Design review of an antibody Fv against a Mesorhizobium DUF982 protein

The target is a DUF982 domain-containing protein from Mesorhizobium, and the sequence used may be just one domain of it.

Target sequence: MVSLKTAKSGIAFPGDLALLKQVFDRVCVEEGIPVGSEQGERLSVIAMELFSDGEFDEAVLYERLRLYARLQESACPPTISKS

Starting Fv: VH: QVQLPESGPRLVKPSETLSLTCSVSGESISRAGQNWTWIRQHPGKGLEWIGNIFYRRPPSYSPSLKTRLTISIDTSKNQFYLRLNSATAADTAVYYCARMQLISDSSGLFIMILDVWGQGTTVTVSS VL: DIVMTQSPLSLPVTPGEPASISCRSSQSLLYSDGNNYLDWYLQKPGQSPQLLIYLASNRASGVPDRFSGSGSGTYFTLKISRVEAEDVGVYYCMQSLQILYTFGQGTKVEIK

A model of the two together, with the target as the first chain:
């Protein structure tokens, strides 16, 4: 279970934040969402909300964040490379 | 406009319990992404982290204080609390409550920062 | 525990001149994500601390660009390119890499 991983202490360690970023970046790339865009900013808020509710499991974070990204009616070009 | 006034007794006798309240105004104490934090500053010394609590999570405590320390939240009053049992003169300090906020910056970096502090309250432990 | 050591502890300055404060940590603050978990705070006289710099080099919102942070690993520097009278106070570095977050002793900046 997922619930055992959500019982973490009241402090966010750098490893937890790095995991959140890894998942966020992955979803942004896969869904064609530029990080600095309005869609990217909305997605980052959702990522922080999931994390704050105690979701630290990578697979669950990824699936939930991906579902949110897809539920947004995104017209983003799928491969626009900003860099 | 988040403000974090601290309140509680300014004088505590040795062996008694040091009890402080942080009243959160301008936002709900149960907002996601926030840690509610206690920090103290001893006379002539620097800042010392004491502990913090996410809403709905167990608190985290400084190891040196853990056996005497309780941090708790009351969402109905929009307050969080510090209790430090068995006070000694070494606990004399200015006590700050602070908000440790989970943020993302424009590069997609997630970080916890201490972005809002109370004004501080001086507690003296003396007979 | 990660011990944070600041230098100098007292820094008299003349307005308009640069100032520099260093911070050393007893362990590397560089995490495997490429970030240094080192923040800088300013406590102005009679006020509570306020955030200046996060993750070694990022200015907090509203902080003037005369403030800059640099460094990596165990050695970090806060620079003020042109000190202003409002910059007086005690500057602290803080590590947020691991539990028992720790602060430096503080550097008191004052007008001479």
């Amino acid at each position: 279970m997922v619930s055992l991983k959500t019982a973490k202490s009241g402090i966010a360690f750098p490893g937890d934040l790095a995991l959140l970023k890894q998942v966020f970046d992955r979803v942004c790339v896969e869904e064609g969402i530029p990080v600095g865009s309005e869609q990217g900013e909305r997605l980052s808020v959702i990522a922080m909300e999931l994390f704050s509710d105690g979701e630290f499991d990578e697979a669950v974070l990824y699936e939930r964040l991906r579902l949110y990204a897809r539920l947004q009616e995104s017209a983003c070009p799928p491969t626009i490379s900003k860099s | 406009q988040v403000q974090l006034p601290e309140s509680g007794p300014r004088l505590v006798k040795p062996s008694e319990t040091l009890s402080l309240t942080c009243s959160v105004s301008g936002e709900s104490i149960s907002r996601a992404g926030q840690n509610w934090t206690w920090i103290r500053q001893h006379p002539g010394k620097g800042l010392e982290w004491i502990g913090n609590i996410f809403y709905r999570r167990p608190p985290s405590y400084s190891p040196s204080l853990k056996t005497r320390l309780t941090i708790s939240i009351d969402t109905s009053k929009n307050q969080f609390y510090l209790r430090l049992n068995s006070a000694t003169a070494a606990d004399t300090a200015v006590y700050y409550c602070a908000r440790m906020q989970l943020i993302s910056d424009s590069s997609g970096l997630f970080i916890m920062i201490l972005d809002v502090w109370g004004q501080g309250t001086t507690v003296t432990v003396s007979s | 525990d990660i011990v944070m050591t600041q230098s100098p502890l007292s820094l008299p300055v003349t307005p308009g001149e640069p100032a520099s404060i260093s911070c050393r940590s007893s362990q590397s603050l560089l995490y495997s994500d490429g970030n240094n978990y080192l923040d800088w705070y300013l406590q102005k006289p009679g006020q509570s601390p306020q955030l200046l710099i996060y993750l070694a080099s990022n200015r907090a919102s509203g902080v003037p660009d005369r403030f800059s942070g640099s460094g990596s690993g165990t050695y970090f520097t806060l620079k003020i390119s042109r000190v202003e009278a409002e910059d007086v106070g005690v500057y602290y570095c803080m590590q947020s890499l691991q539990i028992l977050y720790t602060f430096g002793q503080g550097t008191k900046v004052e007008i001479k």

The site spans a loop from K8 to F13, helical residues between P14 and F24, and a second helical stretch from S44 to D53. Heavy and light chain residues carry the prefixes H: and L:, target residues carry none, and numbering is sequential along each chain, not by an antibody scheme. Every structure and outcome here is computed, with nothing measured in a lab. Each round is compared with the parent, the best design up to that point.

Round 1 makes H:F54Y in CDR-H2 and H:F110Y in CDR-H3, and the way I see it, the pair is a predicted loss for binding. H:Y54 leaves G10 and hydrogen bonds to the S52 backbone. H:F110 lies against L20, K21, F24, S44 and M48; tyrosine adds L17 and a bond to the S44 backbone but gives up F24. The H:G108 backbone bond to K21 also goes. The new hydrogen bonds apparently do not repay the disturbance, and the parent stays.

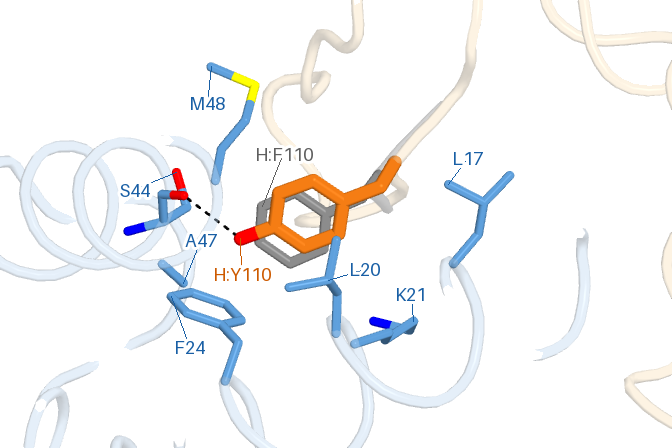
H:F110Y among target residues L20, F24, S44 and M48, with the old side chain gray, the new one orange and the target blue. Throughout, dashed lines are the polar contacts of just the one model drawn; only those that persist from model to model count as bonds in the text.

Here is the call for round 2, H:L102M with H:L109Q in CDR-H3: predicted binding is up. H:M102 keeps leucine's contacts with M48 and F51 and also reaches L17, plausibly because an unbranched, flexible chain extends further into this nonpolar patch. H:Q109 only grazes K21, which the leucine leaned on. New hydrogen bonds join H:R57 to the F51 backbone and the H:S107 backbone to K21. Both changes carry forward, their shares unresolved.

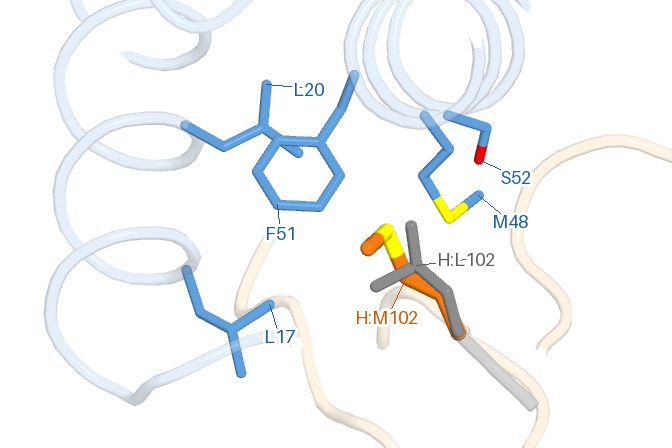
H:L102M beside target residues L17, M48 and F51.

With round 3's H:R57Y in CDR-H2 and L:I99L and L:Y101F in CDR-L3, predicted affinity increases. H:Y57 gives up arginine's bond to F51 and contact with S52, merely brushing T6, A7 and G54. But L:L99 settles against I11 and F13, where isoleucine only skimmed I11, and L:F101 finds I11, where tyrosine had no stable contact. H:N52 also gains I11 and H:M102 gains L20, though H:F54 loses I11. Better burial of the loop's hydrophobic side chains may explain the gain. All three join the parent.

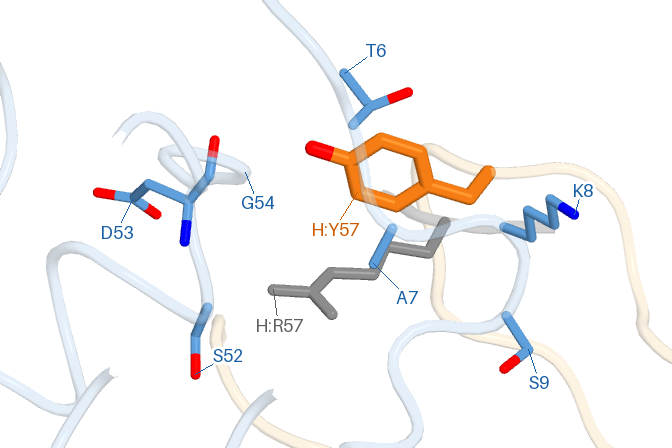
H:R57Y near target residues T6, A7, S52 and G54.

In the round 4 variant, H:Y57R with H:M100F and H:M102G, the modelled interaction is greatly weakened, and the pose shifts. H:R57 now rests on G10, and position H:100 has no lasting target contact with either side chain. H:M102 covered L17, L20, M48 and F51, whereas glycine scarcely reaches M48. Emptying that hydrophobic patch is the likeliest cause, though it is not tested alone. The parent is kept.

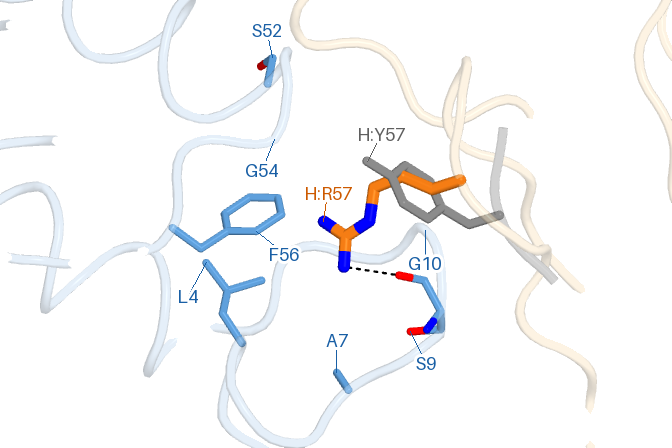
H:Y57R near target residues S9, G10 and S52.

Round 5 combines H:F54Y, H:G108S and H:F110Y, and the variant's predicted affinity sinks far below the parent's. H:Y54 keeps G10 while bonding to the S52 backbone, and H:S108 meets F24, which glycine only grazed. H:Y110 hydrogen bonds to S44 but again loses F24, and H:S104 comes off M48. As in round 1, added hydroxyls seem poor compensation for lost nonpolar contact, and the changes are dropped.

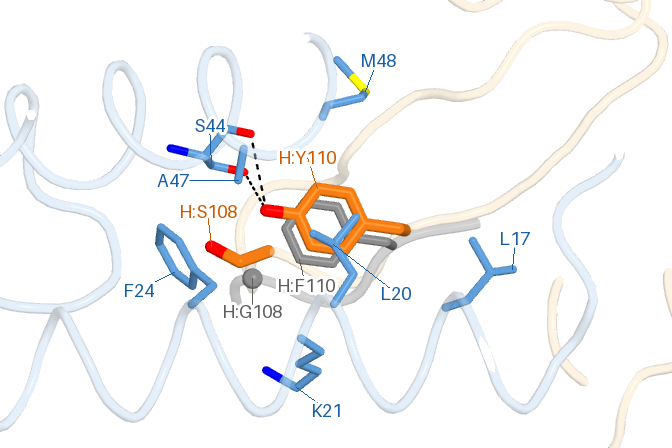
H:F110Y and H:G108S with target residues K21, F24, S44 and M48.

Round 6 makes H:G108K and H:I111M, plus L:Y31I and L:Y37H in CDR-L1, and I read the set as a large predicted loss. The variant cannot be placed reliably, so its contacts are unknown. In the parent, which stays, L:Y31 covers P14 and G15, L:Y37 covers P14, and H:I111 skims L17. Aromatic rings stack well on proline, so replacing both tyrosines may be costly, as may putting a lysine near the positively charged K21.

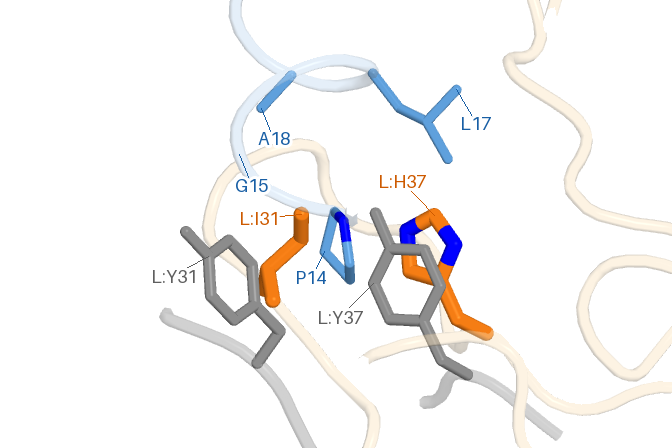
L:Y31I and L:Y37H near target residues P14 and G15, with the variant laid onto the parent's pose.

For round 7, H:G108L with H:Q109M, the call is that predicted binding is sharply down. H:L108 makes no stable contact, while H:M109 moves from the fringe of K21 onto F24 and S44. The pose shifts: CDR-H2 gains contacts with F51 and S52, but H:N35 loses its bond to the G10 backbone, H:N52 loses I11 and H:M102 loses L20. Glycine may allow a loop shape that leucine cannot. Neither change is kept.

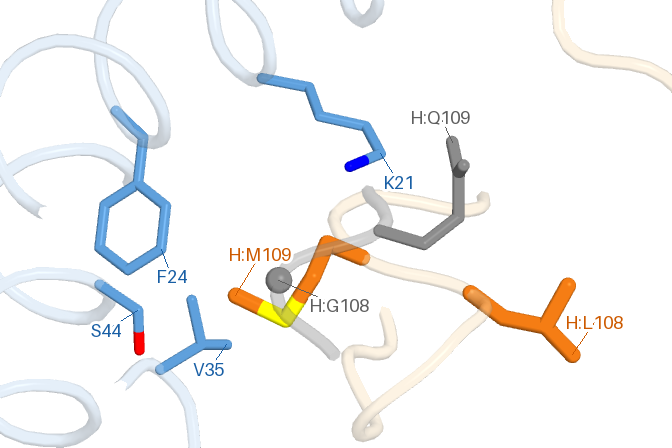
H:Q109M and H:G108L with target residues K21, F24 and S44.

Given round 8's H:G33E in CDR-H1 and H:F110Q, affinity is expected to decrease steeply. No dependable pose emerges, and the parent stands. Glutamine puts a polar amide where the phenyl ring lay among L20, F24 and M48, and glutamate adds bulk and charge where glycine just touched S52. Either could be responsible.

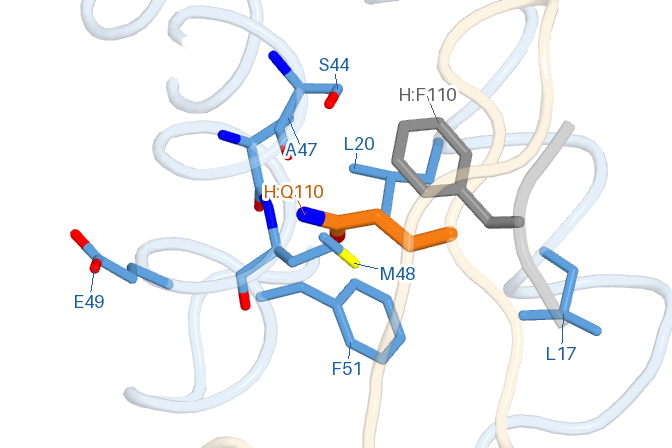
H:F110Q near target residues L20, S44 and M48, with the variant laid onto the parent's pose.

In round 9's variant, H:S107F with H:F110S, the computed interaction is much weakened, again without a trustworthy pose. H:S107 bonds to K21 through its backbone, which a bulky side chain could displace, and serine at H:110 is too small to fill the ring's place. A phenylalanine elsewhere in the loop seems no substitute, and both changes are discarded.

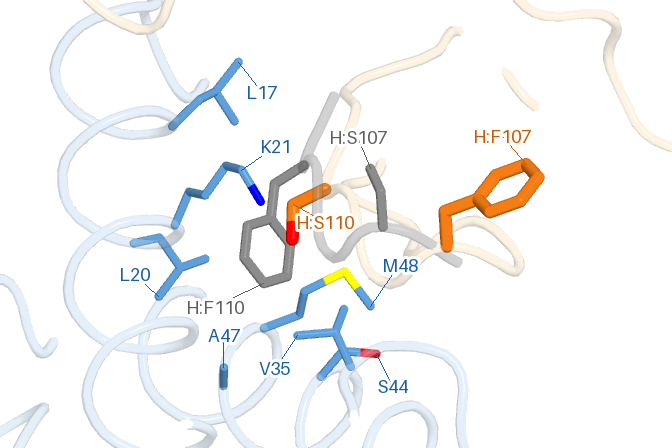
H:F110S and H:S107F near target residues L20, K21 and M48, with the variant laid onto the parent's pose.

Round 10 brings H:P58E, H:S104V, L:S96D and L:L97M, and predicted affinity rises above the parent's. H:V104 keeps contact with S44 but loses serine's hydrogen bond to it and the contact with M48. H:E58 stays at the margin by K8 and S9, as do L:D96 and L:M97 by P14. H:F110 gains A47 while H:M102 loses L17. These contacts do not explain the gain well. All four changes carry forward.

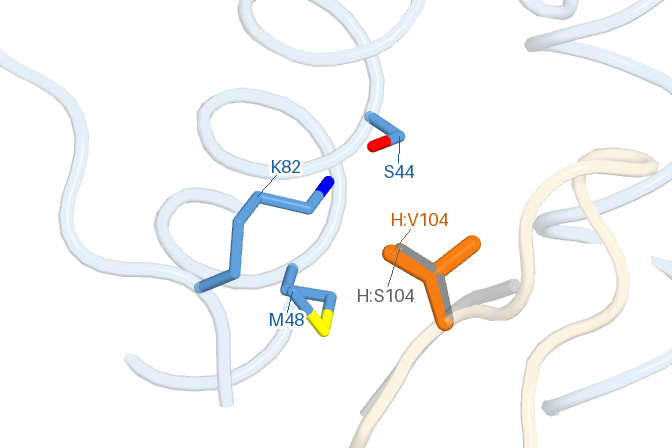
H:S104V beside target residues S44 and M48.

Round 11 tries H:F54L, H:Y57D, L:D33Y and L:Y37W, which as I see it amount to a large predicted loss. H:Y57 by now lies along K8, S9 and G10, and aspartate retains only a faint touch on K8 and G10. H:L54 still meets G10, L:W37 still covers P14 and L17, and L:Y33 adds Q22 to A18. H:R56 loses its bond to the D53 backbone, and H:F110 loses A47. Smaller CDR-H2 side chains may leave the target loop poorly covered. The parent stays.

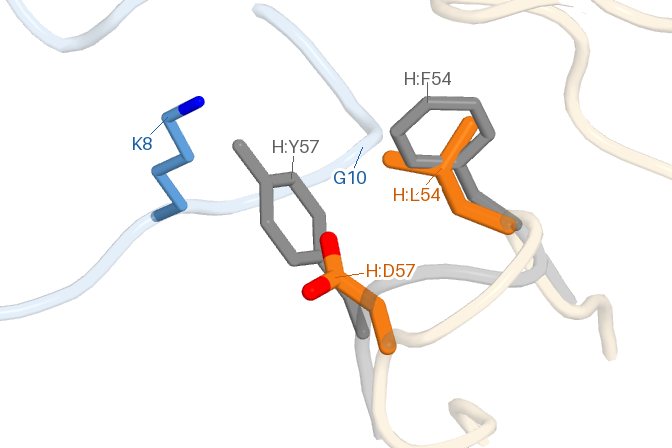
H:Y57D and H:F54L near target residues K8 and G10, with the parent laid onto the new pose.

The call for round 12, H:F110L with L:F101V, is that predicted binding is far down. With no reliable pose, only the parent's contacts offer a guide: H:F110 spans both helical stretches, and L:F101 covers I11 and F13. Both replacements are nonpolar but smaller, suggesting that hydrophobicity alone is not enough at one or both positions. They are not kept.

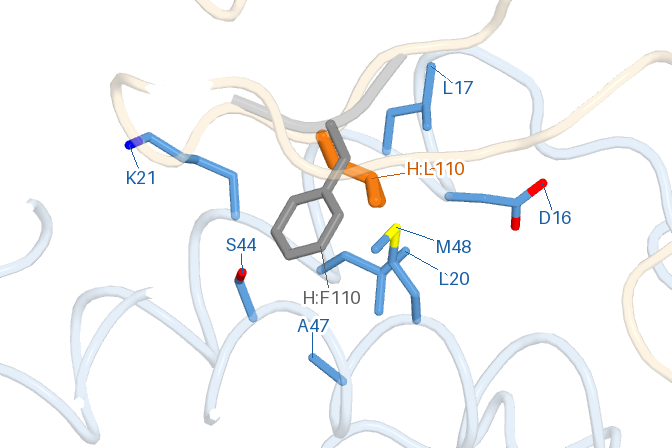
H:F110L near target residues L20, A47 and M48, with the variant laid onto the parent's pose.

With H:Y57R and H:V104M in round 13, predicted affinity stays about where it is. H:R57 keeps K8 and S9, loses G10 and bonds to the backbones of A7 and S52. H:M104 reaches beyond S44 to F24 and V35. Against that, the H:R56 bond to D53 and the H:F110 contact with A47 disappear, so gains and losses may cancel. The parent remains, and arginine looks a less likely culprit for round 4.

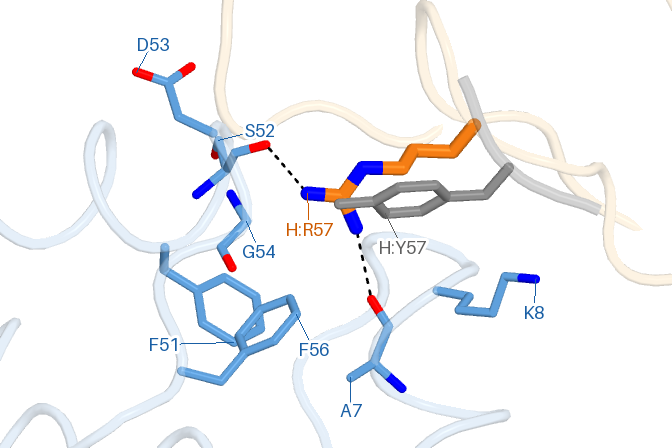
H:Y57R near target residues A7, K8 and S52.

In the round 14 variant, H:I103L, H:V104W, H:I111L and L:M97W, the modelled interaction is roughly preserved. H:W104 spreads from S44 to F24, G40 and E41, and L:W97 firms up a slight contact with P14. The leucines, like the isoleucines before them, only skim M48 and L17. H:Y57 gains bonds to the S52 and G54 backbones, H:R56 loses its own to D53, and the K21 bond passes from H:S107 to H:G108. The extra surface brings no evident benefit, so the parent stays.

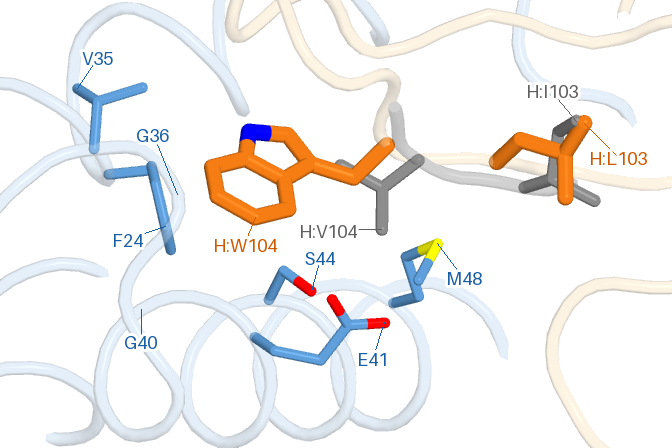
H:V104W and H:I103L with target residues F24, E41, S44 and M48.

Round 15 makes H:M102I, H:G108W, L:D33S and L:Y37I, and predicted affinity falls far below the parent's. H:W108 bonds to K21 through its backbone and lies broadly across F24, V35, G36, G40, E41 and S44. However, H:I102 keeps M48 but trades L20 and F51 for A12, L:S33 lets go of A18, and L:I37 holds P14 but loses L17. The H:R56 and H:S107 hydrogen bonds also go. New contact at the rim apparently cannot offset these losses, and the variant is dropped.

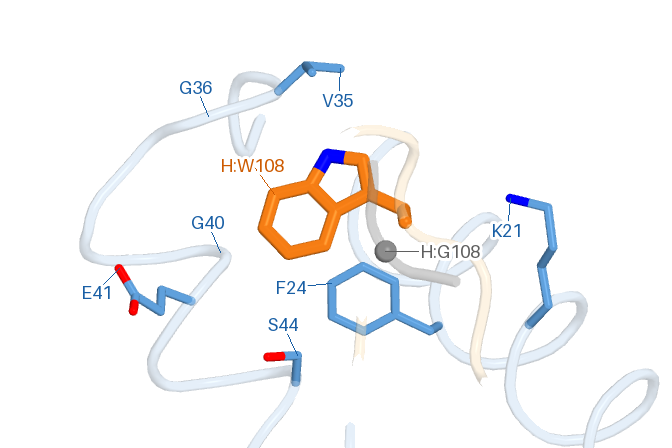
H:G108W with target residues K21, F24, V35 and S44.

The best design is the round 10 variant, carrying H:R57Y, H:P58E, H:L102M, H:S104V, H:L109Q, L:S96D, L:L97M, L:I99L and L:Y101F. It is predicted to bind far better than the start, with a confidently modelled interface.

Final Fv: VH: QVQLPESGPRLVKPSETLSLTCSVSGESISRAGQNWTWIRQHPGKGLEWIGNIFYRYEPSYSPSLKTRLTISIDTSKNQFYLRLNSATAADTAVYYCARMQMIVDSSGQFIMILDVWGQGTTVTVSS VL: DIVMTQSPLSLPVTPGEPASISCRSSQSLLYSDGNNYLDWYLQKPGQSPQLLIYLASNRASGVPDRFSGSGSGTYFTLKISRVEAEDVGVYYCMQDMQLLFTFGQGTKVEIK

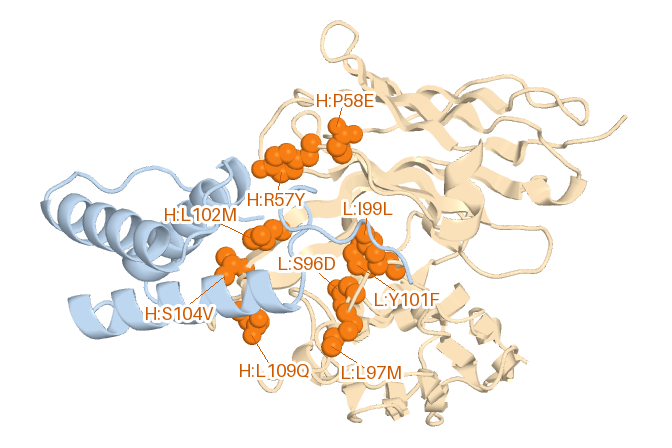
The final complex, with the target pale blue, the binder pale orange and side chains that differ from the start as orange spheres.

Since changes always come in groups, preferences at single positions are inferences. The predictions favor a nonpolar CDR-H3 core: phenylalanine at H:110 against L20, F24, A47 and M48, and a long, flexible methionine at H:102 against L20, M48 and F51. They also favor leucine at L:99 and phenylalanine at L:101 over the I11 and F13 loop, tyrosines at L:31 and L:37 around P14, and phenylalanine at H:54 on G10. Hydrogen bonds from H:N35, H:R56 and the H:S107 backbone to G10, D53 and K21 complete the modelled interface.

There appears to be latitude at H:104, which accepts valine, methionine or tryptophan, and at H:57, which accepts tyrosine or arginine. The predictions argue against a smaller or more polar residue at H:110, a shorter one at H:102, and replacing the glycine at H:108 or the tyrosine at L:37, since every variant that does so fares worse. Above all, they favor keeping the nonpolar core intact over trading it for extra hydrogen bonds or more contact at the rim.